# Reading a nanobody interface on a STAS/SEC14 domain protein

The target is a STAS/SEC14 domain-containing protein from unclassified Acidobacteriota, possibly just one domain of it. The site is a largely hydrophobic patch of helices and neighbouring loops, with charged residues around it.

Target sequence: MPYFVDIEHDRKRVTIVGRDPVGLSDVIALLDGQVRDGAWSYGSLHDARLVTWIPSPDDVVAIVVHIAAIVAAHGPRGPVGFVAASQTRVGIARMYAAIAEGSRYKASVFRNREDAERWLEAASAQQV

Starting nanobody (VHH): QVQLQESGGGLVQPGGSLRLSCAASGSIGPILFMGWYRQPPGKQREWVATILSDRDAIYADSVKGRFAISRDNAKNTVYLQMNDLKPEDTAVYYCNAYANRRRSWGQGTQVTVSS

This is the structural model for those sequences.
Amino acid sequence: MPYFVDIEHDRKRVTIVGRDPVGLSDVIALLDGQVRDGAWSYGSLHDARLVTWIPSPDDVVAIVVHIAAIVAAHGPRGPVGFVAASQTRVGIARMYAAIAEGSRYKASVFRNREDAERWLEAASAQQV
Amino acid sequence: QVQLQESGGGLVQPGGSLRLSCAASGSIGPILFMGWYRQPPGKQREWVATILSDRDAIYADSVKGRFAISRDNAKNTVYLQMNDLKPEDTAVYYCNAYANRRRSWGQGTQVTVSS
């Protein structure tokens, strides 16, 4: 299990902590799980500081295409805050966020969890 | 539609360096990212490096620390500086651009690393 997932229904918040090994299929399963658990519209904090997998641009596009299919079937996705410690992980998260702008949800990248939490609070309040 | 022209390939000894260039033209609207793929002899094409801006780049593990990608936005050109080249870096190198939710590919430039 590469992902620890904590769902706080009262706060409409998902916290996701990834650990190696991670691959494309693990991310797809994580997304499908979020739908299955009724948390698709919640704000998500995605902590990838312990993940060393470098998705290719093809992997990132596949993820965004899968998200678009879920949005079409189940409605808008909640805001996503990524936490990344290295410049490489920041670059990956920025590629994802740039592609996601066409998918009608907000994503942003942070160097620490506290900043991501603050952003998610503000972004979640605007979603209503 | 985006048109891509690669240059800079050639024959080099192990430990040597090459710099590849890729000029983009005919683009209408923003190019989201540009990068490089390579196809070794008898193998599938594999990702090498991608750049979103002149400071945000990501690399495949096999080239990290040896290759550097950069971008000249005024010229719509991306560069791949390849250092400490190894025989396993031998491949046709393809430039790639992602714009308007589509990929564009160049024709490729041959890089051969041989003693």

All structures and outcomes here are computed, and none has been checked by experiment. Numbering is sequential along each chain, without an antibody scheme, and substitutions are always in the binder.

At the start, binder Leu32 and Phe33 (CDR1), with Leu52 and Ile58 (CDR2), cover the target helix carrying Gly91, Met95 and Ile99. Framework Trp47 lies on target Ile54, Ser56 and Pro57, while framework Tyr37 and CDR3 Arg103 engage target Asp58.

## 1. p.Leu52Gly + p.Arg103Lys

This variant comes out behind the starting design in the prediction. Binder Leu52 rests on target Arg94 and Met95, and Arg103 forms a salt bridge with target Asp58; after the change, no reliable pose emerges. Glycine removes a hydrophobic side chain while lysine keeps the charge, but their effects cannot be separated here.

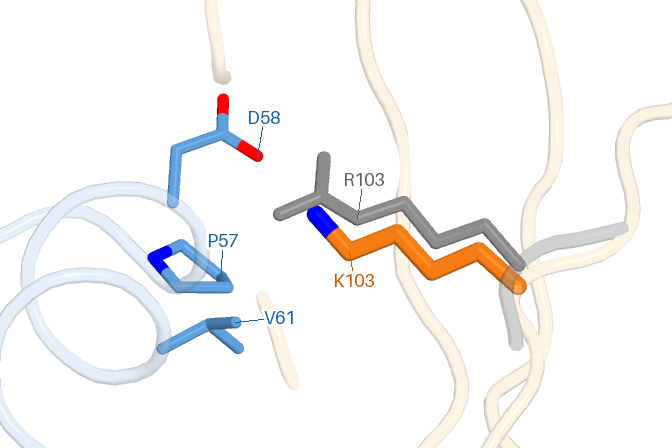
p.Arg103Lys laid onto the earlier pose near target Pro57, Asp58 and Val61, with the old side chain gray, the new one orange and target residues blue. Only one of the repeated predictions is pictured each time, with dashes for its possible hydrogen bonds; a bond that most other predictions lack is treated as absent in the text.

## 2. p.Ile58Val + p.Arg103Lys

The prediction puts this pair behind the starting design. Binder Ile58 sits against target Thr88, Gly91, Ile92 and Met95, and the variant has no dependable placement. Valine, one carbon shorter, may underfill that space, though the lysine could also contribute.

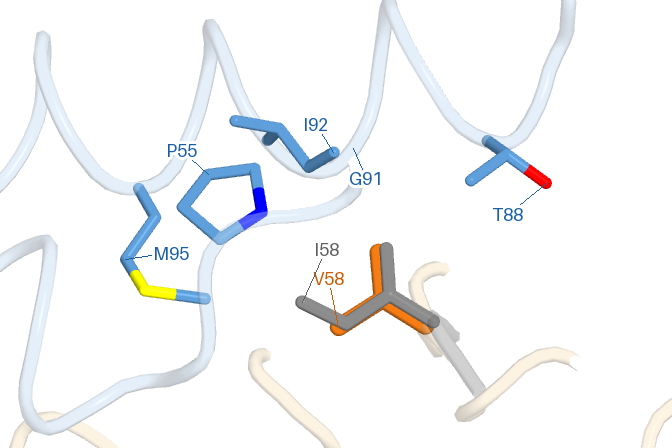
p.Ile58Val beside target Thr88, Gly91, Ile92 and Met95.

## 3. p.Asp56Leu + p.Tyr98Trp

Together these come out ahead in the prediction and become the running best. Binder position 56, in CDR2, trades a salt bridge with target Arg94 for packing against Gln87, Val90 and Gly91. In CDR3, Tyr98 only grazes target Val61, whereas the larger Trp98 lies against Ile99.

Binder Phe33 also gains target Ala98, while Phe33 and Thr50 leave Pro57 and Leu52 leaves Met95. More buried hydrophobic surface plausibly explains the gain, but neither substitution can take sole credit.

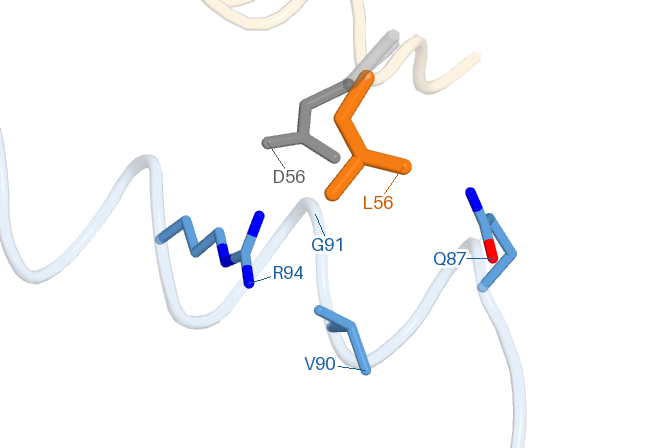
p.Asp56Leu among target Gln87, Val90, Gly91 and Arg94.

## 4. p.Arg55Gly + p.Ala57Pro

This variant moves ahead of the running best in the prediction, and both substitutions carry forward. Neither CDR2 position touches the target consistently, before or after. Nearby, binder Leu52 picks up target Gly91 and Leu56 lets go of Val90. Glycine permits unusual backbone angles and proline restricts them, so the pair may help by shaping the loop.

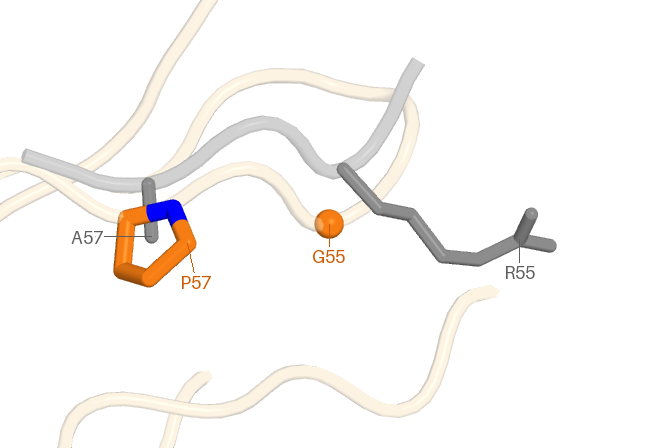
p.Arg55Gly + p.Ala57Pro, with no target residue close enough to draw.

## 5. p.Leu52Ile + p.Arg101Asn

In the prediction, these substitutions fall behind the running best. Binder Leu52 contacts target Gly91 and Arg94, whereas Ile52 contacts Gly91 and Met95. In CDR3, Arg101 has a salt bridge to target Glu101, but neutral Asn101 only brushes Gly102.

Binder Thr50 regains target Pro57, while Phe33 loses Ala98 and Ile58 loses Gly91. Either the missing charge pair or the shifted packing could be responsible.

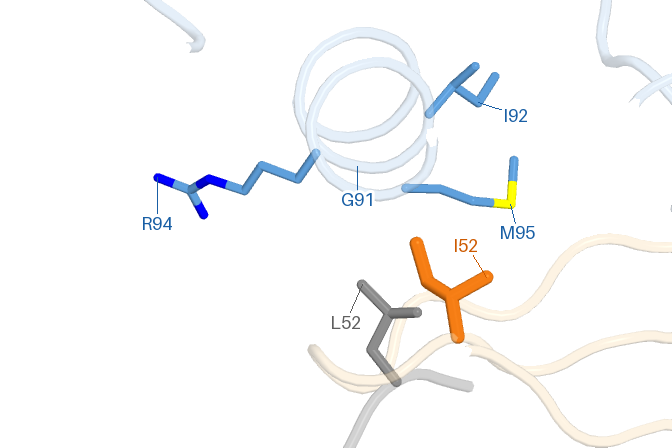
p.Leu52Ile facing target Gly91, Ile92, Arg94 and Met95.

## 6. p.Ile58Phe

The variant lands far behind in the prediction. Binder Ile58 fits against target Gly91, Ile92 and Met95, but phenylalanine yields no trustworthy pose. Both residues are hydrophobic, so shape is the likely problem: a rigid ring may not fit this close to the helix.

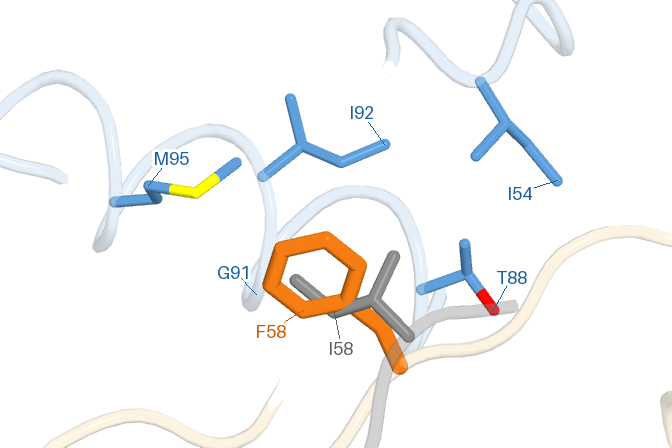
p.Ile58Phe near target Ile54, Gly91, Ile92 and Met95.

## 7. p.Leu52Ala

Alanine here comes out far behind the running best in the prediction. Binder Leu52 covers target Gly91 and Arg94, and without it the complex cannot be placed with confidence. A methyl group probably cannot reach across that surface, which would also fit the glycine result in variant 1.

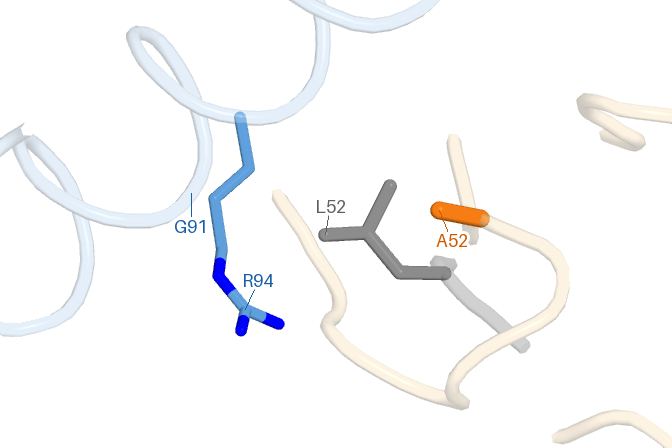
p.Leu52Ala opposite target Gly91 and Arg94.

## 8. p.Ile58Tyr + p.Arg103Lys

The prediction leaves this pair far behind. The running best has binder Ile58 on target Gly91, Ile92 and Met95, and Arg103 paired with target Asp58; the variant has no convincing pose. Given variant 6, the aromatic ring is the likelier culprit, although it is not isolated here.

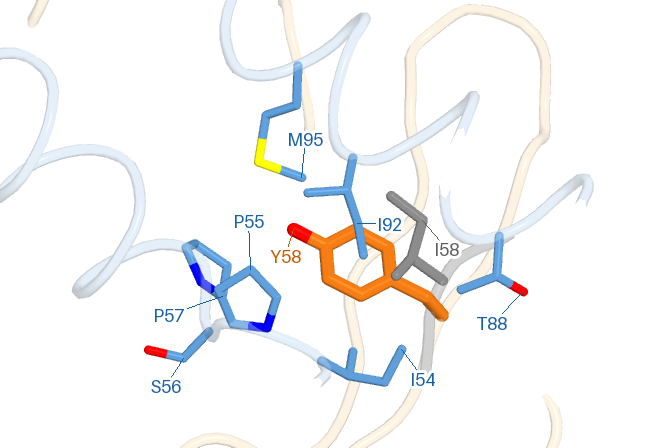
p.Ile58Tyr near target Ile54, Pro57, Thr88, Ile92 and Met95.

## 9. p.Phe33Tyr + p.Asp54Gln

This combination ends up far behind in the prediction. In the running best, binder Phe33 lies on target Met95, Ala98 and Ile99, and CDR2 Asp54 forms a salt bridge with target Arg94. The variant gives no reliable pose. It both adds a hydroxyl at a hydrophobic contact and removes a paired charge, and either might be costly.

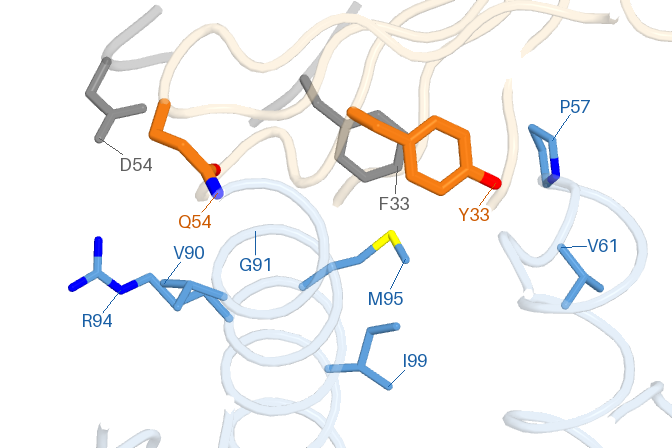
p.Phe33Tyr + p.Asp54Gln with target Arg94, Met95 and Ile99.

## 10. p.Ile58Met

Methionine comes out far behind in the prediction. It touches target Gly91, Ile92 and Met95 just as isoleucine does, and the only loss is binder Phe33's contact with target Ala98. The contacts do not explain so large a drop. Perhaps a flexible chain holds the interface less precisely than branched isoleucine.

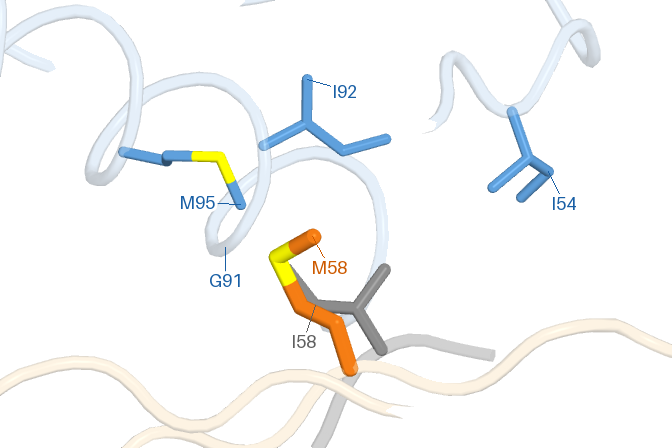
p.Ile58Met against target Ile54, Gly91, Ile92 and Met95.

## 11. p.Phe33Ser

Against the running best, this variant falls far behind in the prediction. Binder Phe33 spans target Met95, Ala98 and Ile99, while the serine version finds no dependable pose. A small polar side chain presumably leaves that hydrophobic patch uncovered.

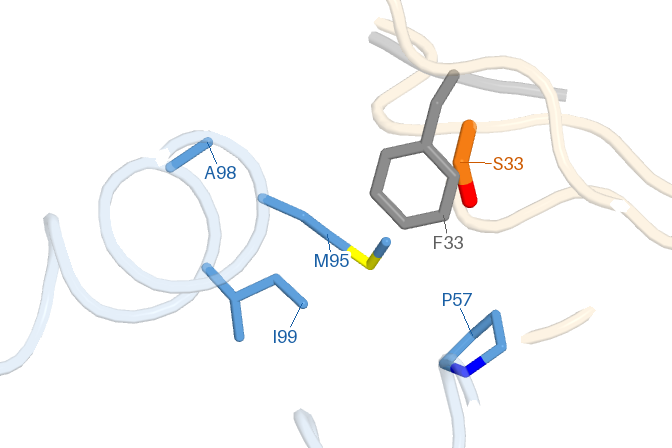
p.Phe33Ser facing target Pro57, Met95, Ala98 and Ile99.

## 12. p.Leu32Lys

Lysine comes out ahead in the prediction and joins the running best. Binder Leu32 touches target Ala98; Lys32 keeps that contact and adds a salt bridge to target Glu101. Binder Leu52 also recovers target Met95. Lysine seems suited to this edge of the patch, where its carbon chain can pack and its charged tip can reach an acid.

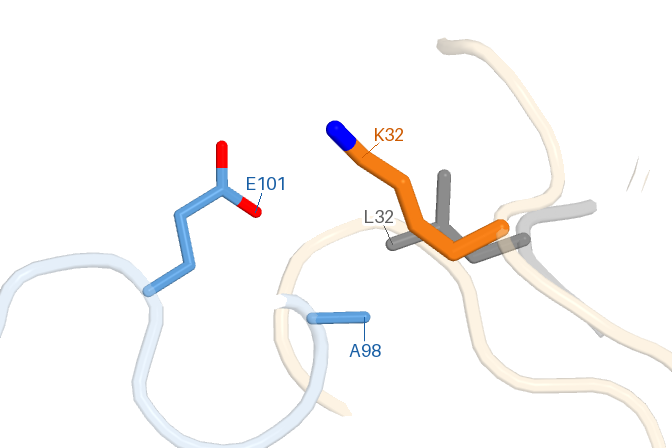
p.Leu32Lys beside target Ala98 and Glu101.

## 13. p.Ser53Ala

The prediction has this variant about level with the running best, so serine stays. Neither side chain at this CDR2 position makes a lasting contact with the target, which suggests the hydroxyl contributes little.

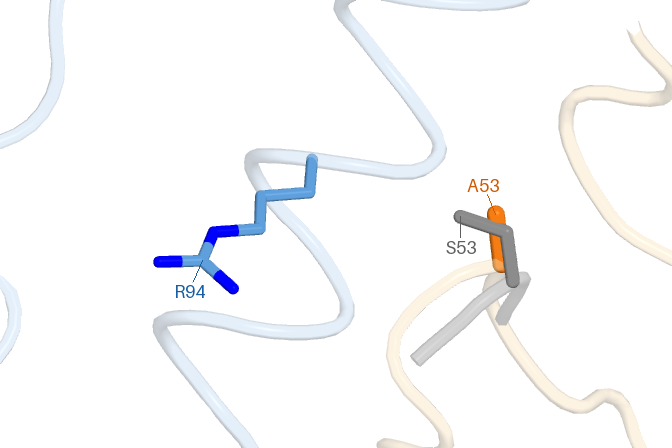
p.Ser53Ala near target Arg94.

## 14. p.Phe33Tyr + p.Leu56Val

These two come out behind in the prediction. Binder Tyr33 keeps phenylalanine's contacts with target Met95, Ala98 and Ile99. Leu56 sits firmly on target Gln87 and Gly91, whereas the shorter Val56 only skims them and Arg94. Looser packing is a reasonable explanation, though a cost from the hydroxyl remains possible.

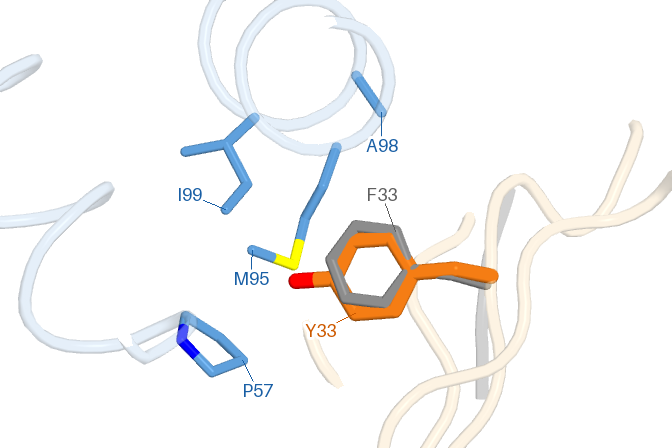
p.Phe33Tyr over target Pro57, Met95, Ala98 and Ile99.

## 15. p.Asp54Asn

This substitution drops far behind in the prediction. Binder Asp54 pairs with target Arg94, and the asparagine variant has no credible pose. Asparagine is nearly the same size but neutral, which points to charge as the important property. It also makes Gln54 the stronger suspect in variant 9.

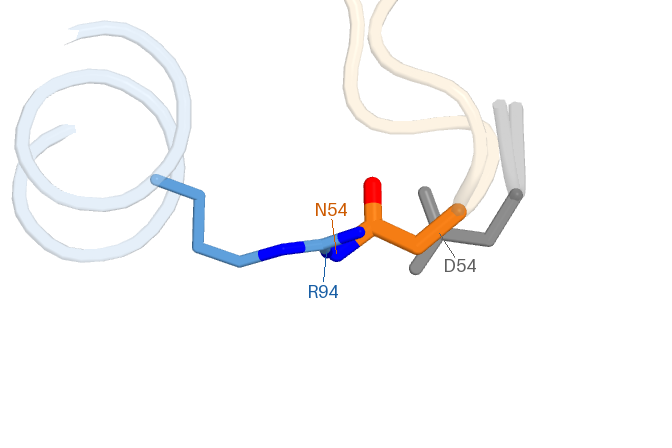
p.Asp54Asn laid onto the earlier pose next to target Arg94.

## 16. p.Lys32Arg + p.Asp54Glu

The pair comes out roughly even in the prediction and is not carried forward. Like lysine, binder Arg32 contacts target Ala98 and pairs with Glu101. Like aspartate, binder Glu54 pairs with target Arg94. Both positions appear to tolerate a longer side chain when the charge is preserved.

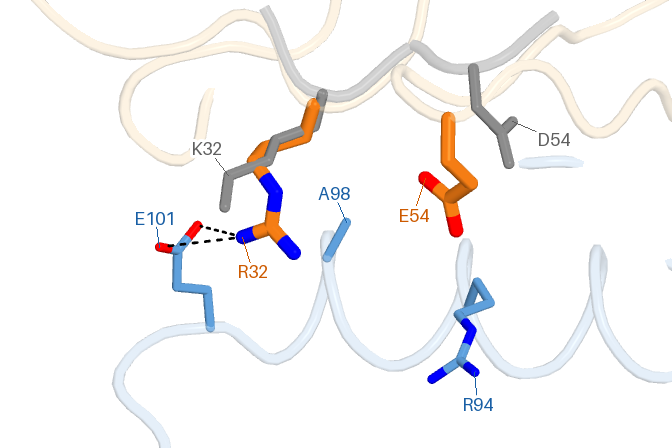
p.Lys32Arg + p.Asp54Glu with target Arg94, Ala98 and Glu101.

## 17. p.Arg103Lys

On its own, this substitution is about level in the prediction, and the running best keeps arginine. Binder Lys103 maintains the salt bridge to target Asp58, so either positive residue seems adequate. That shifts suspicion in variants 1, 2 and 8 toward positions 52 and 58, although those variants have earlier backgrounds.

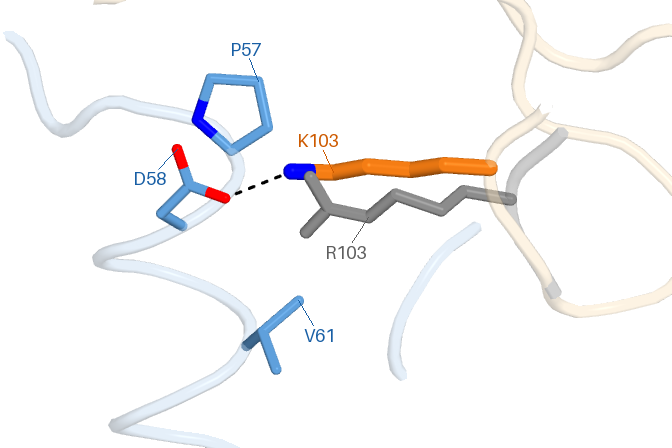
p.Arg103Lys beside target Pro57, Asp58 and Val61.

## 18. p.Asp54Thr

Threonine finishes far behind the running best in the prediction. It cannot reproduce binder Asp54's salt bridge to target Arg94, and no reliable pose results. Every neutral replacement tried here loses the pose while glutamate keeps it, supporting a need for negative charge.

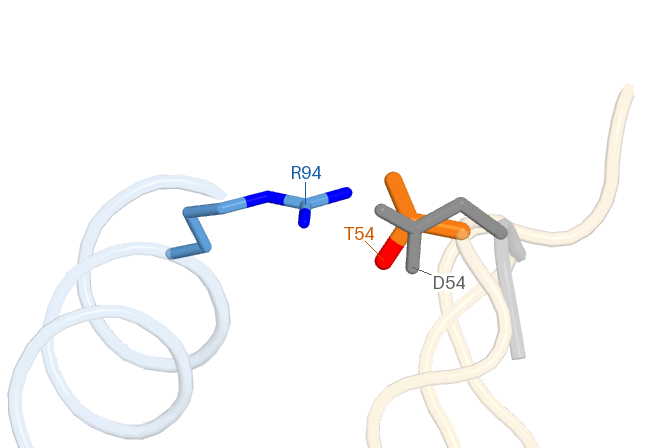
p.Asp54Thr laid onto the earlier pose next to target Arg94.

## The resulting design and what the target wants

The best design is variant 12, carrying p.Leu32Lys + p.Arg55Gly + p.Asp56Leu + p.Ala57Pro + p.Tyr98Trp. It comes out far ahead of the start in the prediction, with moderate confidence in the modelled interface.

Final sequence: QVQLQESGGGLVQPGGSLRLSCAASGSIGPIKFMGWYRQPPGKQREWVATILSDGLPIYADSVKGRFAISRDNAKNTVYLQMNDLKPEDTAVYYCNAWANRRRSWGQGTQVTVSS

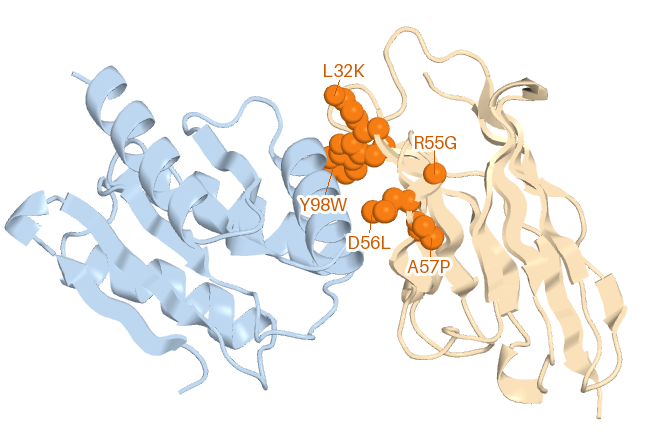
The final complex, with the target pale blue, the binder pale orange and side chains that differ from the start as orange spheres.

The predictions favor closely fitted hydrophobic side chains along the target helix. Binder Phe33 covers target Met95, Ala98 and Ile99, Leu52 covers Gly91, Arg94 and Met95, and Ile58 fits against Gly91, Ile92 and Met95. Binder Leu56 extends the packing to target Gln87, while Trp98 contacts target Val61 and Ile99 and hydrogen-bonds to the Ala98 backbone. Those two are supported only as a pair, as are the loop residues Gly55 and Pro57.

Around this core, the predictions favor complementary charges: an acid at binder 54 for target Arg94, and lysine or arginine at binder 32 for Glu101 and at binder 103 for Asp58. Framework Tyr37, Trp47 and CDR2 Thr50 also make contacts, but no variant tests them.

The changes to avoid, by these predictions, are a small residue at binder 33 or 52, a neutral residue at 54, and replacing Ile58, where even other hydrophobic side chains come out behind.